The target was a DUF1795 domain-containing protein from Polyangiaceae: MPFYHTQEAGFDIPAGWTDGSVNMLEYRRPEGLMRLVLARTPEGGKALSALVEARLVEQRRQLPFYELTRRAEALTAGVPSIETVATFREGDQVSYQRSLCLVFKPSFLVLAVHGPVALQADLDAMFEQAVTTLRPRPRGN

The starting design was a 68-residue minibinder: SNDSSFDLAIVADLQGRLNYLSGRLRELQARRAAGEDTGEVEREIEQVRRQMAQARRMAAYYRRRAAQ

The site spanned a face of the target's strands, including M24, R35, V37 and F88, a helix bearing R55, E58, Q59 and Q62, and the loops nearby. The binder laid its first helix along this surface, while its second made sparser contact. All structures and binding outcomes here were computed predictions, and none was measured experimentally. Each round mutated the working design, the best so far, and was compared with it.

## Round 1: R17 and R63

R17->A + R63->N lowered predicted affinity. Binder R17, in the first helix, had hydrogen-bonded to the backbone of target G20 and R40, which alanine's side chain cannot do. Binder R63, in the second, had only grazed target Q62. The variant had no reliable placement, and the starting design was kept.

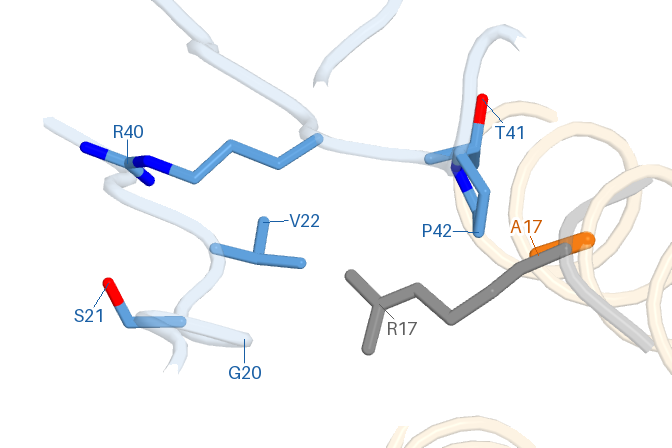
R17->A near target G20 and R40, with the old side chain gray, the new one orange and target residues blue. Dashes in these pictures mark polar contacts in a single prediction; the text follows the consensus of the predictions, so the two can differ.

## Round 2: D3 and L8

The predicted effect of D3->I + L8->S was negative. Isoleucine removed the charge behind binder D3's salt bridge with target R35, while serine shortened a leucine that had brushed target Q62, L63 and P64. Either change could have contributed, and the binding mode became uncertain.

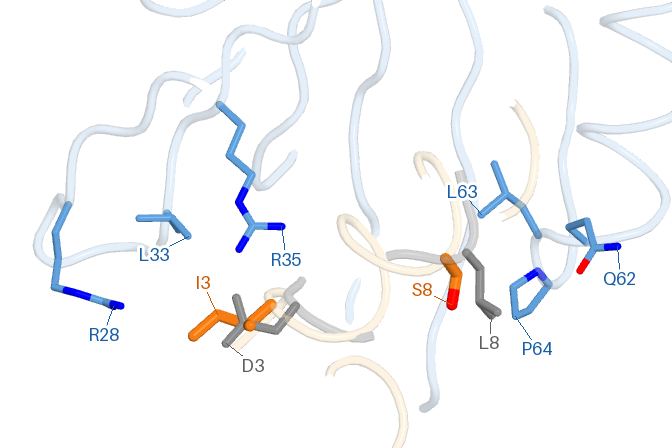
D3->I + L8->S with target R35, Q62, L63 and P64.

## Round 3: N2 and L8

N2->Y + L8->S gave lower predicted affinity. Binder N2, at the start of the first helix, had hydrogen-bonded to target S95, and a bulky ring may not have fitted there. With no dependable model of the complex and L8->S present again, the cause stayed unresolved.

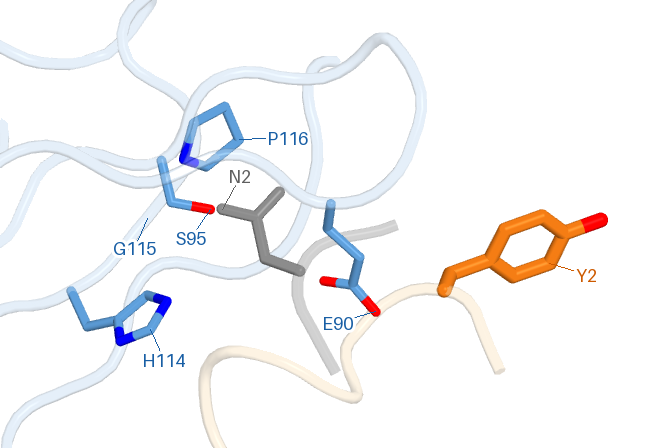
N2->Y near target E90, S95 and H114, with the variant laid onto the earlier design's pose.

## Round 4: N19 and R65

For N19->R + R65->Y, the predicted effect was negative. Binder N19 had hydrogen-bonded to target E58, and binder R65 had sat near the like charge of target R35. Offering E58 a positive partner and removing a repulsion both looked chemically reasonable, yet the variant did not dock convincingly. The earlier contacts did not explain why.

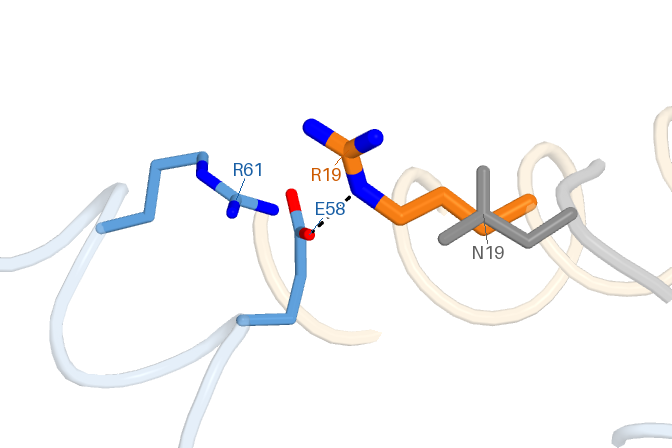
N19->R beside target E58 and R61.

## Round 5: N2 and A12

Predicted affinity fell with N2->P + A12->Q. Proline lacks the amide side chain that binder N2 had offered target S95. Binder A12 had nestled against target E58, Q59 and Q62, where a long polar side chain may have been awkward. No trustworthy arrangement emerged to test either idea.

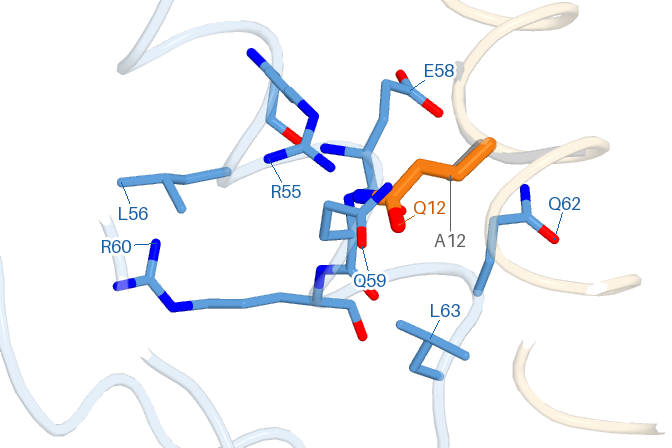
A12->Q near target E58, Q59 and Q62, with the variant laid onto the earlier design's pose.

## Round 6: L8 and N19

L8->I + N19->S had a negative predicted effect. Isoleucine reshaped a side chain that had only skimmed target L63 and its neighbours. Serine, shorter than asparagine, may have failed to reach target E58. The binder's position was left in doubt.

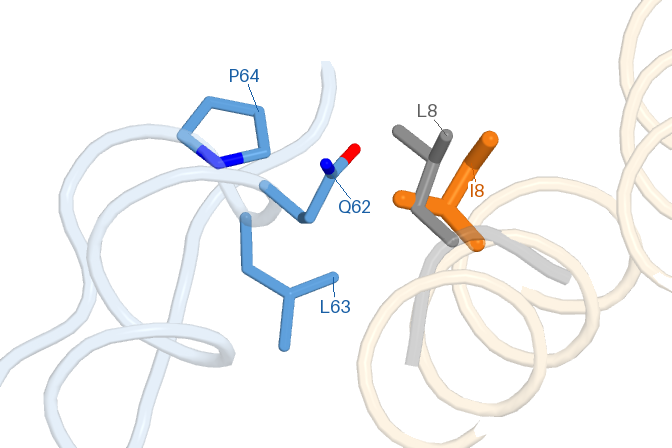
L8->I beside target Q62, L63 and P64.

## Round 7: D13

On its own, D13->N lowered predicted affinity. Binder D13, midway along the first helix, had rested on target A39 and formed a salt bridge with target R55. Asparagine has nearly the same shape but no charge, so the loss of a well-defined complex suggested that the charge mattered.

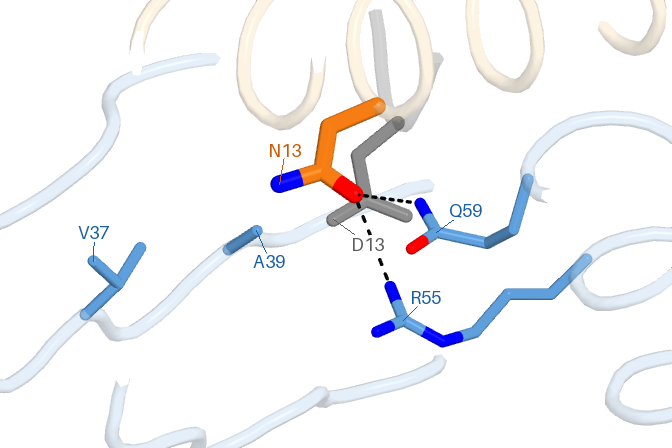
D13->N with target A39, R55 and Q59.

## Round 8: N19

The predicted effect of N19->L was negative, and the binder could not be placed with confidence. Leucine cannot replace the hydrogen bond to target E58. Since the arginine and serine variants had also fared worse, albeit with other mutations, asparagine's particular length and polarity may have suited this spot.

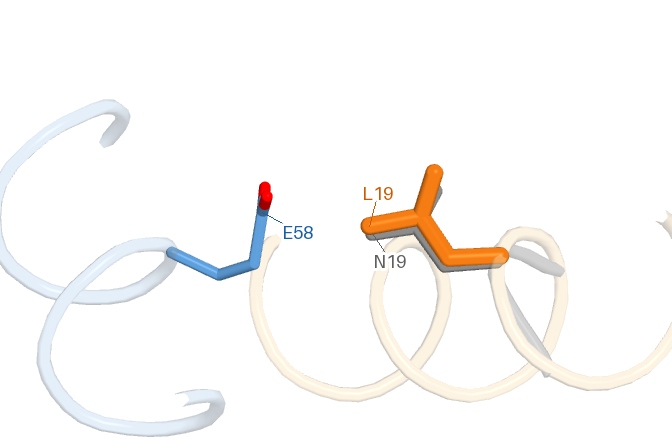
N19->L beside target E58.

## Round 9: A9

With A9->K, predicted affinity was lower. Binder A9 had packed against target L63, its backbone hydrogen-bonded to target Q59. A long, charged lysine was probably hard to accommodate so close to the target, though no reliable structure confirmed this.

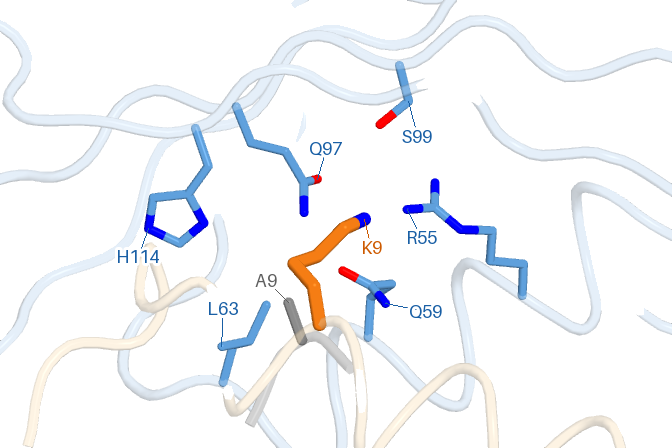
A9->K near target Q59, L63 and H114, with the variant laid onto the earlier design's pose.

## Round 10: F6 and D13

F6->L + D13->Q reduced predicted affinity. Binder F6 had spread its ring over target M24, R35, V37 and H114, a surface that leucine would cover less fully. Glutamine also removed the negative charge facing target R55. The fit became uncertain, and the two changes could not be separated.

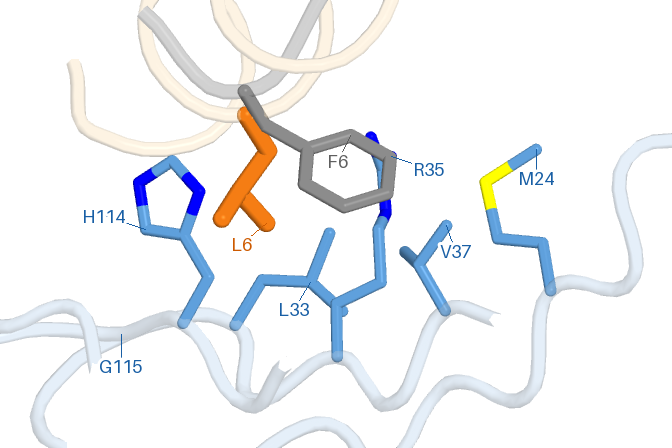
F6->L among target M24, R35, V37 and H114.

## Round 11: A9

A9->T raised predicted affinity. Threonine kept the contact with target L63 and reached target F88, although the backbone hydrogen bond to target Q59 was no longer seen. Elsewhere, binder L8 settled against target L63, binder I10 met target V37, and binder R63 hydrogen-bonded to target Q62. A small branched side chain apparently filled space that alanine left open, without lysine's length or charge. This became the working design.

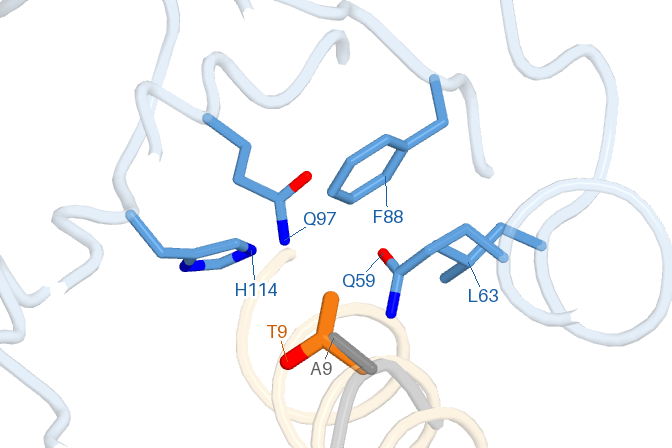
A9->T with target Q59, L63 and F88.

## Round 12: F6 and T9

The predicted effect of F6->V + T9->A was strongly negative. Valine replaced the broad ring lying on target M24, R35, V37 and H114, and alanine undid the substitution that had reached target F88. This variant differed from the starting design only at position 6, so its lack of a credible docking suggested a need for the ring.

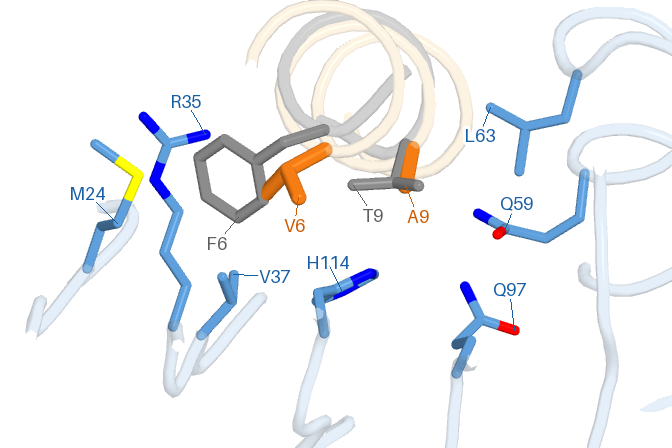
F6->V + T9->A with target M24, R35, V37 and L63.

## Round 13: S4

S4->E left predicted affinity about the same. Binder S4 had only lightly touched target E90 in the working design. Glutamate packed against it but brought like charges together, so the added contact and the repulsion may have cancelled. The mutation was not kept.

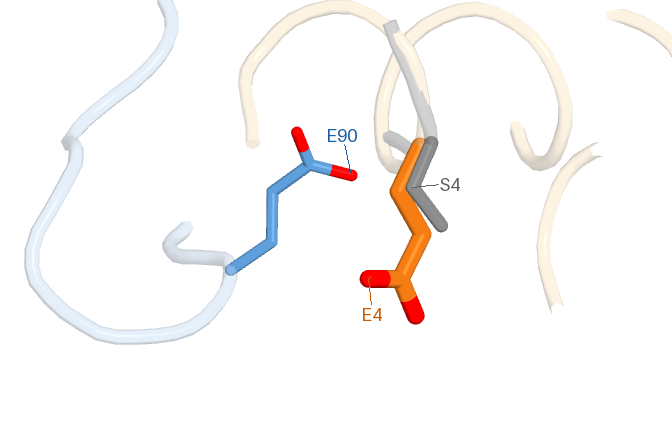
S4->E beside target E90.

## Round 14: L14

The predicted effect of L14->Y was neutral. Tyrosine lay against target V22, which leucine had scarcely reached in the working design. Perhaps offsetting this, binder D13 and Q51 lost hydrogen bonds to target Q59 and T18, respectively, and binder Y20 lost contact with target G44. Leucine stayed.

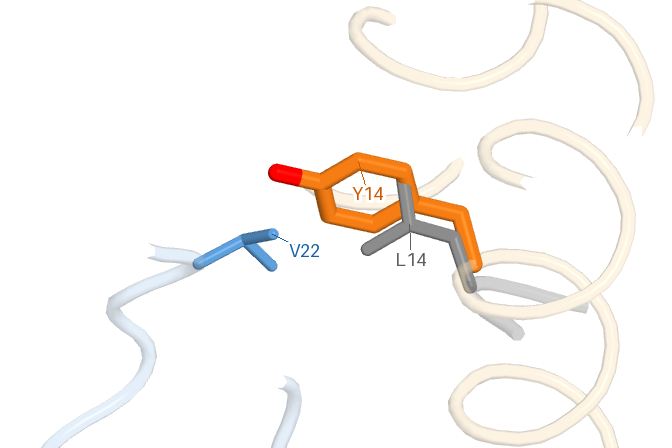
L14->Y beside target V22.

## Round 15: R17 and Y62

Predicted affinity dropped sharply with R17->L + Y62->E. Leucine could not reproduce binder R17's hydrogen bonds to the backbone of target G20 and R40. In the second helix, glutamate put a charge where binder Y62 had leaned on hydrophobic target M24. Both losses were plausible causes, and no clear binding mode remained.

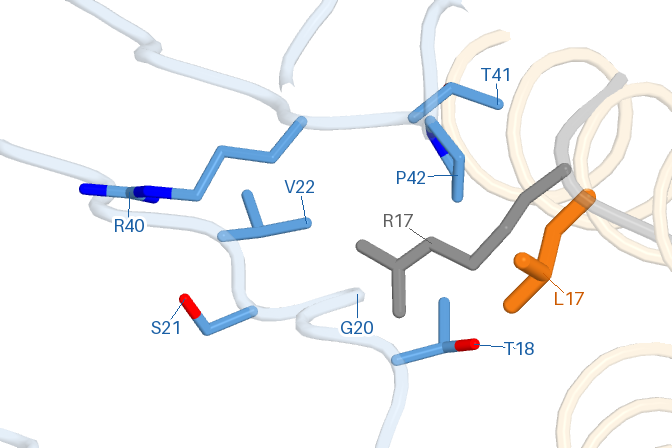
R17->L near target G20, V22 and R40.

## Round 16: N19 and Y62

N19->L + Y62->H had a large negative predicted effect, with no dependable complex. Leucine again removed the hydrogen-bonding partner of target E58, and histidine offered target M24 a smaller, more polar ring. Because N19->L had already been unfavorable alone, the cost of the histidine remained unknown.

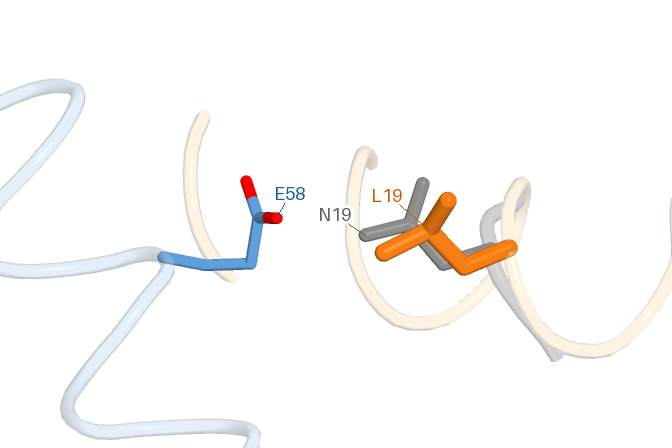
N19->L next to target E58.

## Round 17: A12 and D13

With A12->V + D13->E, predicted affinity was higher. Valine occupied alanine's place against target E58, Q59 and Q62 with more nonpolar surface. Glutamate retained the contact with target A39 and the salt bridge to target R55, and now packed against R55 too, while giving up a hydrogen bond to target Q59. Binder L8, Q51 and R63 lost their respective contacts with target L63, T18 and Q62.

Unlike the asparagine and glutamine tried at position 13, glutamate preserved the charge, which probably helped, although neither mutation could be credited alone. Both were carried forward.

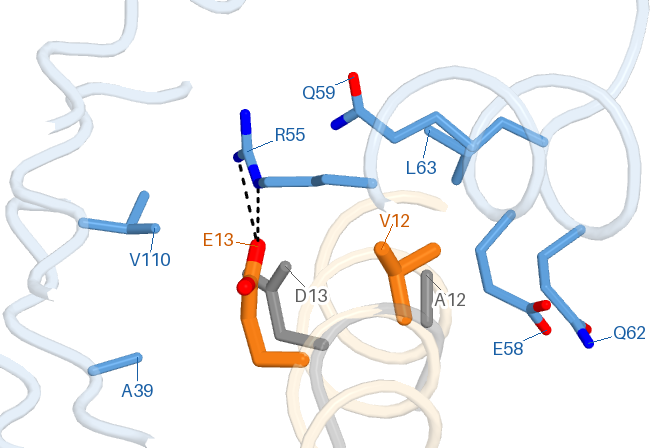
A12->V + D13->E with target A39, R55, E58, Q59 and Q62.

## Round 18: S5 and G23

The predicted effect of S5->L + G23->D was strongly positive. Binder S5 had touched target F88 and hydrogen-bonded to target S95 and H114. Leucine traded those bonds for broad packing against target P64, F88, R89, E90 and S95. Farther along the helix, binder G23 had made no lasting contact, whereas aspartate formed a salt bridge with target K46.

Binder S1 and N2 gained backbone hydrogen bonds to target E90 and Q93, respectively, while binder S4 lost its bond to target E90 and binder R17 its bond to target R40. The pair appeared to secure both ends of the helix's contact with the target, though their separate shares were unknown. Both were kept.

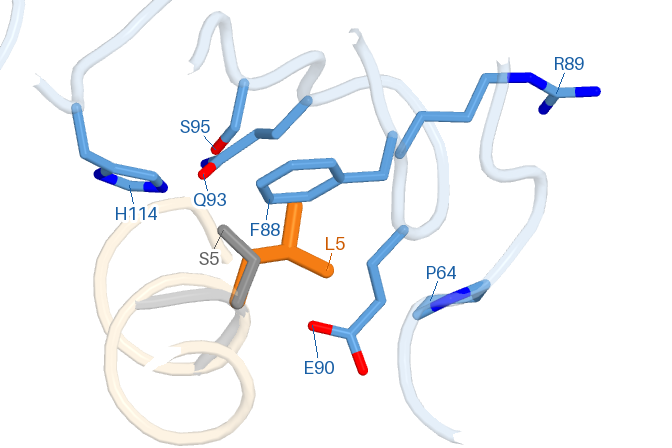
S5->L among target P64, F88, R89, E90 and S95.

## What the target wanted

The best design carried S5->L + A9->T + A12->V + D13->E + G23->D, and its predicted affinity was far higher than the starting design's: SNDSLFDLTIVVELQGRLNYLSDRLRELQARRAAGEDTGEVEREIEQVRRQMAQARRMAAYYRRRAAQ

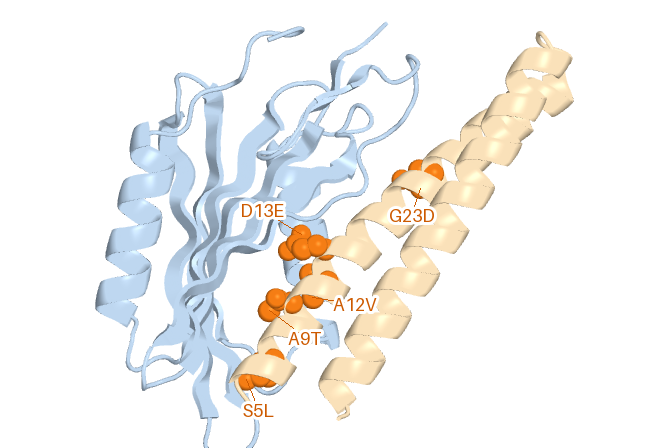
The final complex, with the target pale blue, the binder pale orange and side chains that differ from the start as orange spheres.

The predictions favored a closely packed face on the binder's first helix: leucine at 5 against target F88, an aromatic ring at 6 over target M24 and V37, and compact branched residues at 9 and 12 beside target L63. They also favored acidic side chains at binder positions 3, 13 and 23, facing target R35, R55 and K46. Binder R17 reached the target's G20 backbone and binder Y62 covered target M24, though these, like several other positions, were changed only in pairs.

The predictions argued against neutralizing position 13, shrinking the ring at 6 or placing lysine at 9. They also favored keeping binder N19, although its bond to target E58 was absent from the final model. Larger side chains at 4 and 14 added contact without any clear predicted gain.